Side-chain replacements in an antibody Fv against a DUF1905 domain-containing protein

The target was a bacterial DUF1905 domain-containing protein: MLELGFEAEVIYWRGPAPFFYAPVPAEHAGDIRRVSKLVSYGWGMIPVTATIGGVAFYTALFPKDDTYLLPLKADVRRKSNVTVGDVISIEMKIQSARA

The starting Fv, with its heavy (H:) and light (L:) chains each numbered sequentially, was: VH: QVQLVQSGAEVKKPGASVKVSCKASGYTFTDYPINWMRQAPGQGLEWMGWINPYNGATTYADKFQGRVTFTLDTSISTAYMELSRLRSDDTAVYYCARLHRSPKEERDYWGQGTLVTVSS VL: DVVMTQSPLSLPVTLGQPASISCRSSQSDEDDPSFLLFHWYLQKPGQSPQLLIYLISNRASGVPDRFSGSGSGTDFTLKISRVEAEDVGVYYCMQNTPGLLTFGQGTKLEIK

This is the structural model for those sequences.
Amino acid sequence: MLELGFEAEVIYWRGPAPFFYAPVPAEHAGDIRRVSKLVSYGWGMIPVTATIGGVAFYTALFPKDDTYLLPLKADVRRKSNVTVGDVISIEMKIQSARA
Amino acid sequence: QVQLVQSGAEVKKPGASVKVSCKASGYTFTDYPINWMRQAPGQGLEWMGWINPYNGATTYADKFQGRVTFTLDTSISTAYMELSRLRSDDTAVYYCARLHRSPKEERDYWGQGTLVTVSS
Amino acid sequence: DVVMTQSPLSLPVTLGQPASISCRSSQSDEDDPSFLLFHWYLQKPGQSPQLLIYLISNRASGVPDRFSGSGSGTDFTLKISRVEAEDVGVYYCMQNTPGLLTFGQGTKLEIK
């Protein structure tokens, strides 16, 4: 299990579908990439549990360029009052797949 | 040249088990998950689950949980799918595939398919 | 459970004419792109399925530019601008979510 805490500025990106993301700082990308082979379910997607403003949610990291993007679900954005340009604090856990 | 080659067709009786092999070549076997699908005659594609050769982790589709087992022999770059307690409606072509693992990959690689016929 | 609903299931098309195939995902309470990754596959007669469009709109290697994909939310569309004889086969949408891949029922494209 990998646990991370970081701040990110919320962005809007057209990705596979237009959506809101919190970019993971580049300093963490190497650690995430190392566990990716253990936990990825395909397409480079990495399942995570994240917490923003006390709101916990389950999603997957989307690889982009040299790092990852955390999708921010509509329900989470509403409960946390989050929008594009906000700088938010994120706690994130990457769960291992069973061997 | 990436290639997935499956074992040959099987004829089985109800209640038996079948084990289909999928030998990979042309890439580092442990770098990519192997997915298993099936397709009954005249029907659509159905995902059965996948195995990660890096750590042996498996995910089985709910419909097959308890009847299917995925295994590996990494020394020969081979994945296996075993389906037990066969029924006539398990008659299908079974596929292994290396699907896209990142946005930079532009193609899948599928095995040629293995026909499994279950008849009394 | 996720259900992928394709429309139409049978699509006879005159050679050289456009074709359009729709796919709707039943995923509703988690409008999250990591749960709604959409891909399109073509299975030509007698062949294994082949990837056609990945991540909604990207053409796979070797796929002609007459194929395009689009969509958002739960509604996705595959378009062929001018149908050719080699386009005959069954088209499947597929959704990839953590721990689950789901195929649509298939759309059989035939030349009239």
């Amino acid at each position: 299990m990998l646990e991370l805490g970081f701040e990110a500025e919320v962005i809007y990106w057209r990705g596979p579908a237009p959506f809101f993301y919190a970019p993971v700082p580049a300093e963490h990308a190497g650690d995430i990439r190392r566990v990716s082979k253990l936990v990825s379910y395909g397409w480079g997607m990495i399942p995570v549990t994240a917490t923003i403003g006390g709101v916990a949610f389950y999603t997957a990291l989307f690889p982009k360029d040299d790092t990852y993007l955390l999708p921010l679900k509509a329900d989470v954005r509403r409960k946390s009052n989050v929008t594009v340009g906000d700088v938010i604090s994120i706690e994130m856990k990457i769960q291992s797949a069973r061997a | 040249q990436v290639q997935l080659v499956q074992s040959g067709a099987e004829v089985k009786k109800p209640g038996a088990s079948v084990k289909v092999s999928c030998k990979a070549s042309g890439y580092t076997f442990t770098d990519y998950p192997i997915n298993w699908m099936r397709q009954a005659p005249g029907q659509g594609l159905e995902w059965m689950g996948w195995i990660n050769p890096y750590n042996g982790a498996t995910t089985y589709a709910d419909k097959f949980q308890g009847r299917v087992t995925f295994t590996l022999d990494t020394s020969i770059s081979t994945a296996y799918m075993e389906l037990s307690r066969l029924r006539s409606d398990d008659t299908a072509v079974y596929y292994c595939a290396r699907l896209h693992r990142s946005p930079k990959e532009e193609r899948d690689y599928w095995g040629q398919g293995t026909l499994v016929t279950v008849s009394s | 459970d996720v259900v992928m609903t394709q429309s139409p299931l049978s699509l006879p098309v005159t050679l050289g004419q456009p074709a359009s195939i729709s796919c709707r995902s039943s995923q509703s309470d988690e409008d999250d792109p990591s749960f709604l990754l959409f891909h399109w596959y073509l299975q030509k007669p007698g062949q294994s399925p082949q990837l056609l469009i990945y991540l909604i709109s990207n053409r796979a290697s070797g796929v002609p530019d007459r194929f395009s994909g689009s969509g958002s939310g739960t509604d996705f569309t595959l378009k062929i601008s001018r149908v050719e004889a080699e386009d005959v086969g069954v088209y499947y949408c597929m959704q990839n979510t953590p721990g689950l891949l789901t195929f649509g029922q298939g759309t059989k494209l035939e030349i009239k």

All structures and outcomes described here were predicted computationally, and none was tested by experiment.

1. The replacement of H:Glu106 to Lys, in CDR-H3, was predicted to be tolerated, with no real gain or loss. Neither side chain made a steady contact with the target, which probably explains why reversing the charge mattered so little. Elsewhere, L:Asp32 gained a salt bridge to target Lys73, while L:Asn96 stopped resting against target Tyr41. The starting design remained the parent.

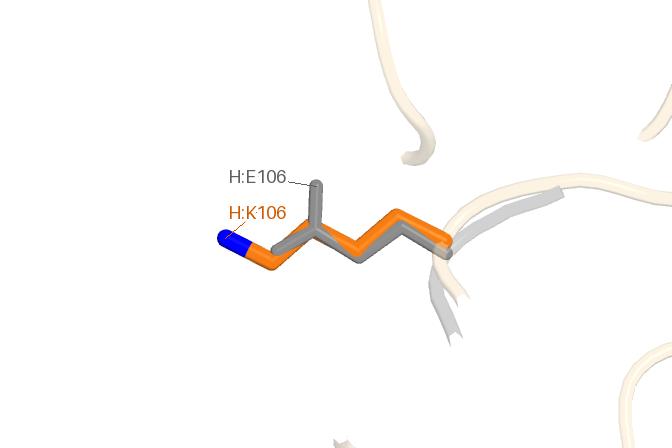
H:Glu106 to Lys, with the old side chain (gray) overlaid on the new (orange) in the new pose; target residues, blue in other close-ups, are too distant to appear. Throughout, dashed lines are the polar contacts of just the one model drawn; the text goes by what most predictions agree on, which may be fewer bonds.

2. Three replacements came together: L:Asp31 to Asn and L:Leu37 to Gly in CDR-L1, and L:Ile56 to Arg in CDR-L2. Predicted affinity decreased. In the parent, L:Leu37 lay against target Met45, L:Asp31 grazed target Phe19, and L:Ile56 had no lasting contact. The candidate could not be placed reliably on the target, so the loss of leucine's nonpolar contact is only a plausible cause.

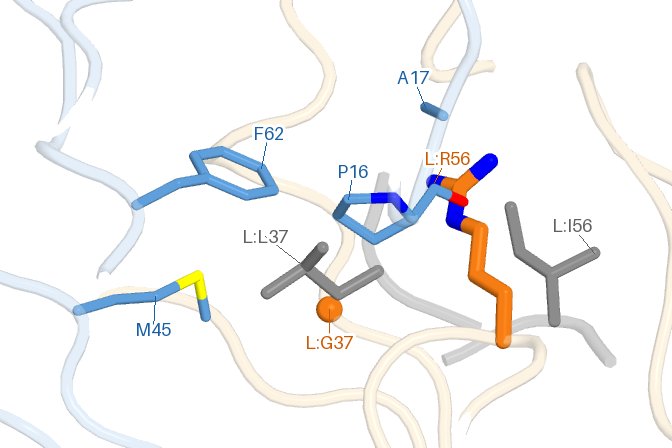
L:Leu37 to Gly and L:Ile56 to Arg, with target Pro16, Ala17, Met45 and Phe62.

3. With H:Arg101 to Gly in CDR-H3, L:Phe38 to Leu in CDR-L1 and L:Pro98 to Gln in CDR-L3, the candidate came out far ahead in the prediction and became the parent. L:Gln98 preserved the packing against target Tyr41 and Tyr58 and added a hydrogen bond to Tyr58, whose hydroxyl can suit a polar partner. H:Gly101 kept a main-chain hydrogen bond with target Gly44 but lost the one with Trp43, and L:Asn96 lost its packing against target Tyr41. Neither residue at L:38 engaged the target. The new bond or the removal of a bulky cation may have helped, but their effects were not separated.

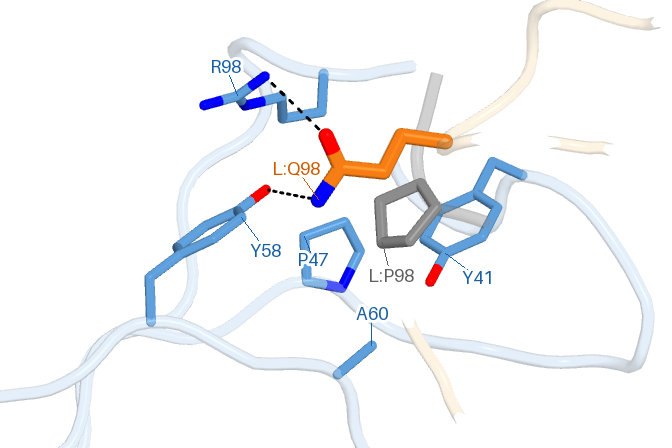
L:Pro98 to Gln, with target Tyr41, Pro47, Tyr58, Ala60 and Arg98.

4. L:Phe35 to Tyr in CDR-L1, L:Ala60 to Gly in CDR-L2 and L:Asn96 to Asp in CDR-L3 were jointly predicted to be advantageous, and all were carried forward. The hydrogen bond from L:96 moved along the target backbone from Tyr41 to Gly42. L:Tyr35 brushed target Tyr41, whereas the phenylalanine had made no steady contact, and L:60 stayed out of the interface. L:Leu37 also settled against target Gly42, and L:Leu55 against target Pro16. This suggested a better overall seating of the light chain, not attributable to any single replacement.

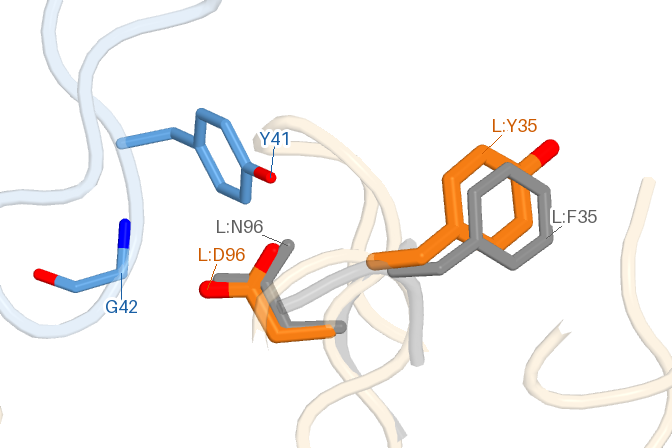
L:Asn96 to Asp and L:Phe35 to Tyr, with target Tyr41 and Gly42.

5. On changing H:Asn55 to Ile in CDR-H2, predicted affinity decreased. The asparagine had packed against target Leu38, which the isoleucine scarcely reached, and L:Leu55 lost its contact with target Pro16. A nonpolar residue might seem the natural partner for leucine, but the β-branched shape apparently fitted this spot less well.

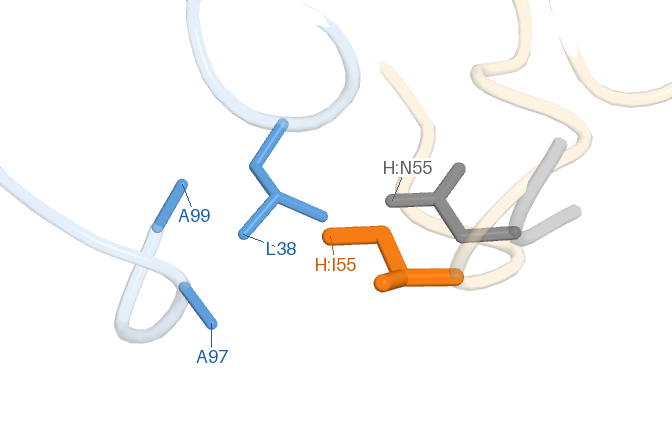
H:Asn55 to Ile, with target Leu38, Ala97 and Ala99.

6. H:His100 to Pro and H:Ser102 to Thr in CDR-H3 were combined with the reversion of L:Asp96 to Asn. The set was predicted to be severely damaging. H:Pro100 still lay against target Trp43 and even added a main-chain hydrogen bond to it, while H:102 remained marginal. L:Asn96 bonded to the backbone of target Tyr41 again, L:Leu37 left target Gly42, and L:Asn58 lost both its hydrogen bond and its packing with target Pro16. New contacts from L:His39 to target Trp43 and from L:Pro33 to target Phe62 seemingly could not offset these losses, or possible strain from the proline.

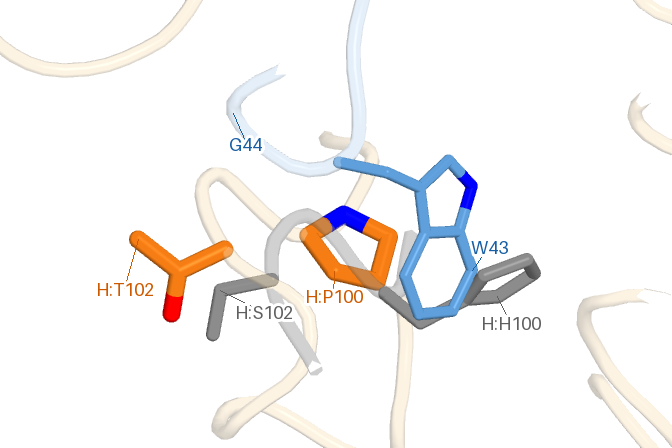
H:His100 to Pro and H:Ser102 to Thr, with target Trp43 and Gly44.

7. A candidate bearing H:Tyr54 to Ile in CDR-H2, H:Pro103 to Ser in CDR-H3 and L:Tyr54 to His in the framework came out far behind in the prediction. H:Tyr54 had covered Lys37 and Leu38 on a target helix, but isoleucine reached only Lys37. H:Pro103 had fitted against target Trp43 and Pro63, whereas serine merely skimmed Trp43. L:His54 retained the contact with target Trp43. Although CDR-L1 gained packing against target Phe62, the smaller heavy-chain residues probably gave up useful nonpolar surface.

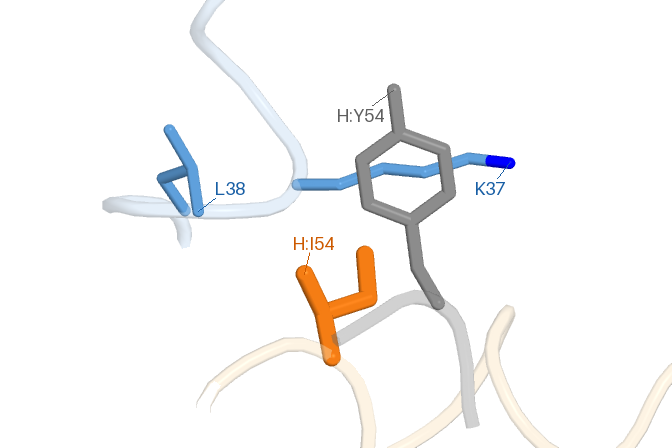
H:Tyr54 to Ile, with target Lys37 and Leu38.

8. When L:Tyr35 to Val accompanied two CDR-L2 replacements, L:Leu55 to Val and L:Asn58 to Tyr, predicted affinity decreased. The shorter L:Val55 held on to target Pro16 and Trp43 but no longer reached Phe62, and L:Val35 lost the faint contact with target Tyr41. L:Tyr58 lay against target Pro16 and Trp43, its hydrogen bond shifting from the backbone of Pro16 to that of Gly15. L:Gln98 also lost its bond to target Tyr58. L:Pro33 and L:Leu37 picked up target Phe62, apparently without making up the difference.

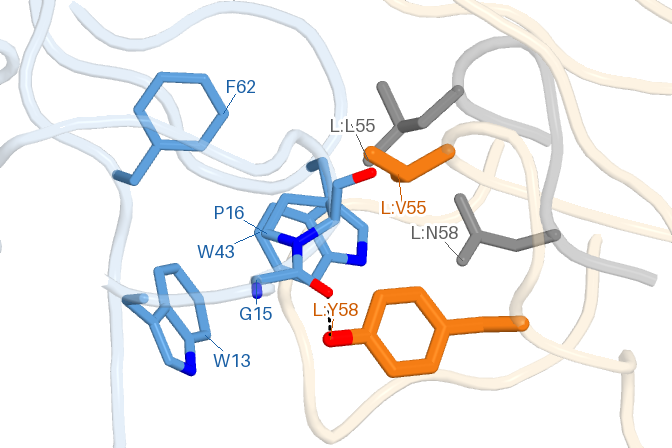
L:Leu55 to Val and L:Asn58 to Tyr, with target Trp13, Gly15, Pro16, Trp43 and Phe62.

9. The combination of L:Leu37 to Ile, L:Leu55 to Trp and L:Gln98 to Lys was predicted to be highly damaging. In the parent, L:Leu37 met target Tyr41, Gly42 and Met45; L:Leu55 met target Pro16, Trp43 and Phe62; and L:Gln98 met target Tyr41 and Tyr58. No dependable binding arrangement emerged for the candidate. Altered branching, a bulky indole or a new charge could each have disturbed this largely nonpolar surface.

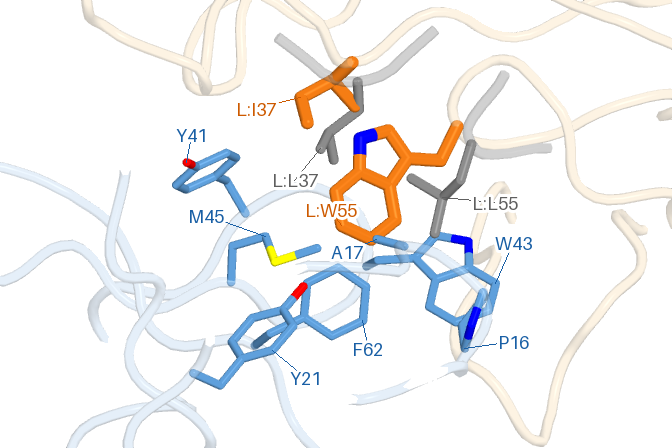
L:Leu55 to Trp and L:Leu37 to Ile, overlaid on the parent's pose, with target residues including Pro16, Tyr41, Trp43, Met45 and Phe62.

10. With H:Leu99 to Glu alone, in CDR-H3, predicted affinity increased, and the candidate became the parent. The leucine had made no steady contact. Glutamate lay against target Tyr41 and Gly42 and formed a salt bridge with target Arg98, so charge complementarity probably put an idle position to use. Salt bridges also appeared between H:Lys104 and target Asp65 and between L:Glu30 and target Lys73. In exchange, L:Leu37 drew away from target Gly42, and L:Leu55 from target Pro16 and Trp43.

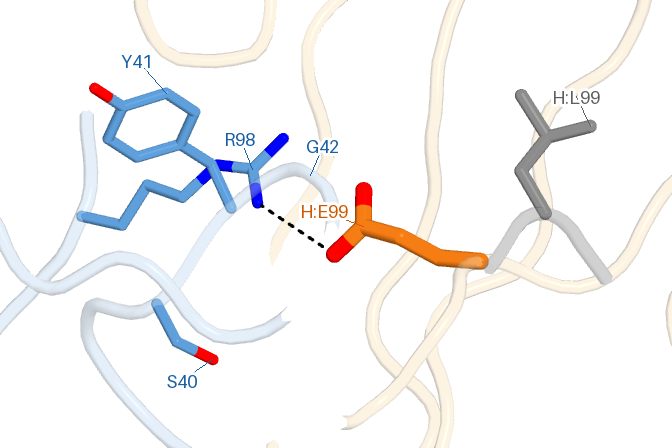
H:Leu99 to Glu, with the old binder overlaid on the new pose beside target Ser40, Tyr41, Gly42 and Arg98.

11. H:Gly101 to Asp was joined by L:Asp32 to Ser and L:Pro33 to Lys in CDR-L1, and predicted affinity decreased sharply. L:Pro33 had nestled among target Ala17, Phe19, Tyr21 and Pro71. L:Asp32 had hydrogen-bonded to target Thr59 and touched Lys73, while H:Gly101 grazed target Trp43 and Gly44. The candidate's position on the target was too uncertain to interpret, although a flexible, charged lysine seems a poor substitute for a compact ring in that nonpolar patch.

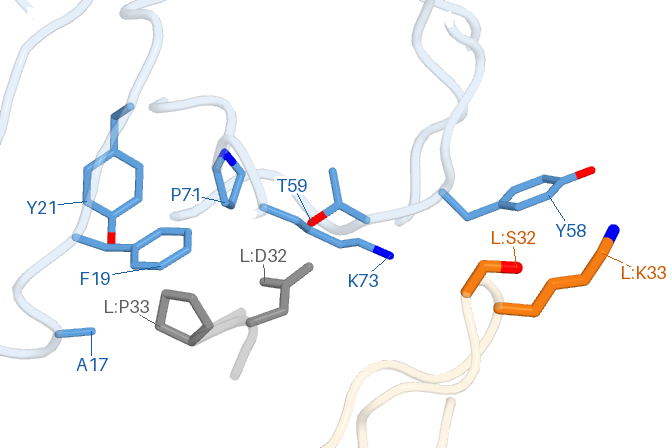
L:Pro33 to Lys and L:Asp32 to Ser, overlaid on the parent's pose, with target residues including Phe19, Tyr21, Thr59, Pro71 and Lys73.

12. H:Tyr54 to Trp, H:Pro103 to Val and L:Leu55 to Ile together came out behind in the prediction. H:Trp54 covered target Lys37 and Leu38 as tyrosine had. H:Val103 kept target Phe62, exchanged Pro63 for Pro16 and gained a main-chain hydrogen bond with Trp43. L:Ile55 made only glancing contacts where leucine had packed against target Met45 and Phe62. The salt bridges of H:Lys104 and L:Glu30 also disappeared. Preserving hydrophobic character while changing shape was seemingly not enough.

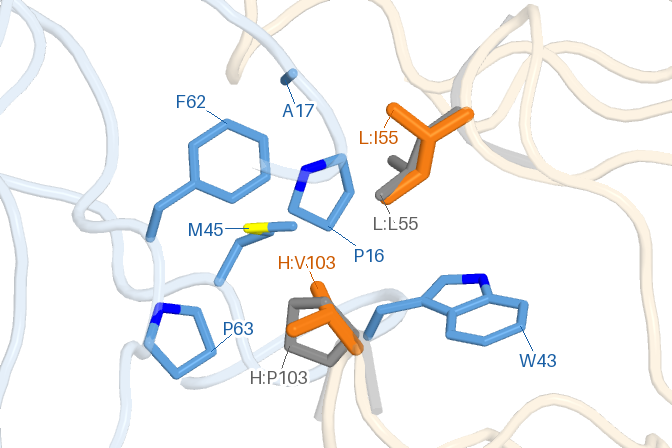
H:Pro103 to Val and L:Leu55 to Ile, with target Pro16, Ala17, Trp43, Met45, Phe62 and Pro63.

13. The single replacement L:Asn58 to Asp was predicted to be damaging. Asparagine had rested against target Pro16 and hydrogen-bonded to its backbone, whereas aspartate made no lasting contact. A proline backbone offers a carbonyl but no NH, so the likely cause was the loss of the side-chain amide as a donor. H:His100 and H:Gly101 gained main-chain bonds with target Trp43 and Gly44, respectively, but H:Lys104 lost its salt bridge to target Asp65.

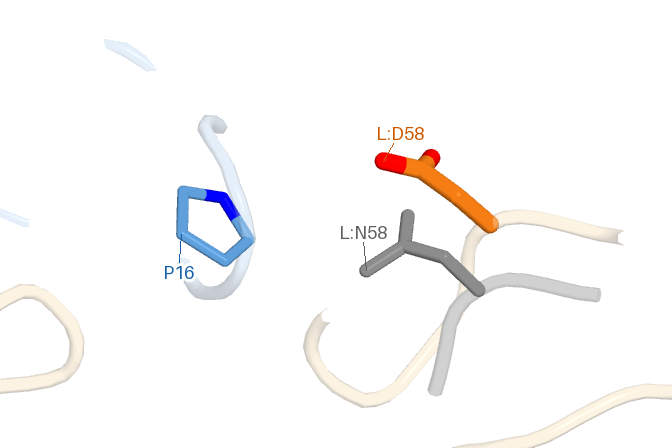
L:Asn58 to Asp, with target Pro16.

14. After H:His100 to Phe, predicted affinity decreased. Both rings lay against target Trp43, so the local contact did not explain the result. Farther away, L:Leu55 regained target Pro16 and Trp43, but H:Pro103 left target Phe62, and the salt bridges to target Asp65 and Lys73 were lost. The replacement may have subtly shifted how the Fv sat.

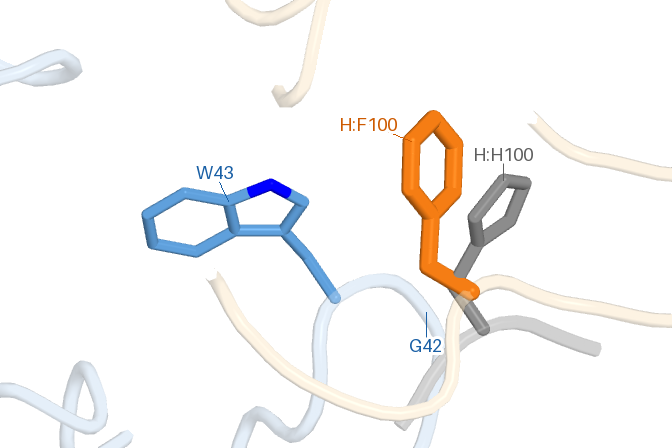
H:His100 to Phe, with target Gly42 and Trp43.

15. Carrying H:Pro103 to Gly, L:Asp31 to Glu and L:Leu55 to Glu, the candidate came out far behind in the prediction. In the parent, H:Pro103 met target Phe62 and Pro63, L:Leu55 met target Met45 and Phe62, and L:Asp31 brushed target Phe19. The candidate adopted a different pose, with H:Gly103 near target Glu9, L:Glu31 in a backbone hydrogen bond with target Arg78, and L:Glu55 against target Val84. Removing two nonpolar partners of target Phe62, and putting a charge in place of one, probably made the original site less favorable.

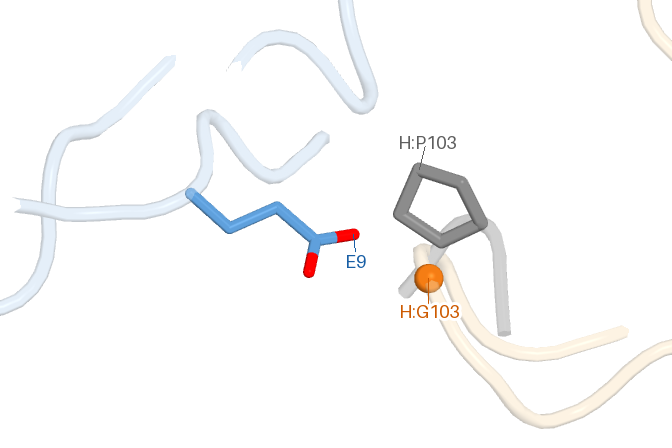
H:Pro103 to Gly, with the old binder overlaid on the new pose beside target Glu9.

The best design overall was candidate 10, which came out far ahead of the start in the prediction and had a confidently modelled interface. It carried H:Leu99 to Glu, H:Arg101 to Gly, L:Phe35 to Tyr, L:Phe38 to Leu, L:Ala60 to Gly, L:Asn96 to Asp and L:Pro98 to Gln.

Its sequence was: VH: QVQLVQSGAEVKKPGASVKVSCKASGYTFTDYPINWMRQAPGQGLEWMGWINPYNGATTYADKFQGRVTFTLDTSISTAYMELSRLRSDDTAVYYCAREHGSPKEERDYWGQGTLVTVSS VL: DVVMTQSPLSLPVTLGQPASISCRSSQSDEDDPSYLLLHWYLQKPGQSPQLLIYLISNRGSGVPDRFSGSGSGTDFTLKISRVEAEDVGVYYCMQDTQGLLTFGQGTKLEIK

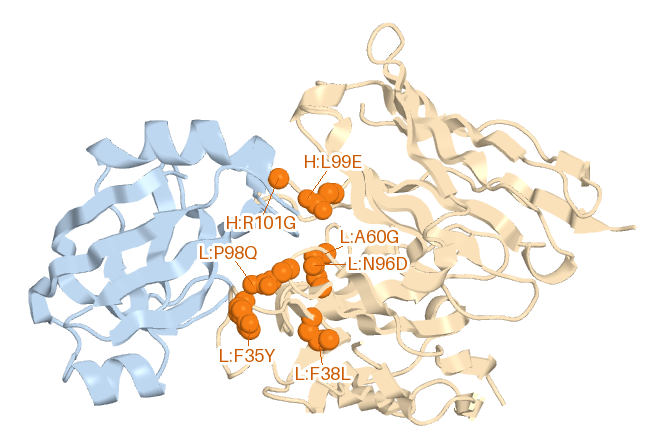
The whole final complex, with the target pale blue, the binder pale orange and the side chains that differ from the start as orange spheres.

The predictions favored closely fitted cover for the target's aromatic and nonpolar surface. L:Pro33 sat against target Phe19 and Tyr21, L:Leu37 against target Tyr41 and Met45, and L:Leu55 and H:Pro103 against target Phe62. The rings of H:His100, L:His39 and L:Tyr54 gathered around target Trp43, while H:Tyr54 and H:Asn55 met the target helix at Leu38.

Around this surface they favored matched polar groups: carboxylates at H:31, H:99 and L:30 for target Lys37, Arg98 and Lys73, respectively, a cation at H:104 for target Asp65, and an amide donor at L:58 for the backbone of target Pro16. Single replacements gave the most direct support to H:Glu99, H:Asn55, H:His100 and L:Asn58, whereas H:Gly101, L:Tyr35, L:Asp96 and L:Gln98 were favored only as members of groups.

The predictions disfavored swapping H:Asn55 or H:His100 for the more hydrophobic residues tried, and turning the amide of L:Asn58 into a carboxylate. They also disfavored every candidate that reshaped or charged L:Pro33, L:Leu37, L:Leu55 or H:Pro103, although those positions were only ever changed alongside others.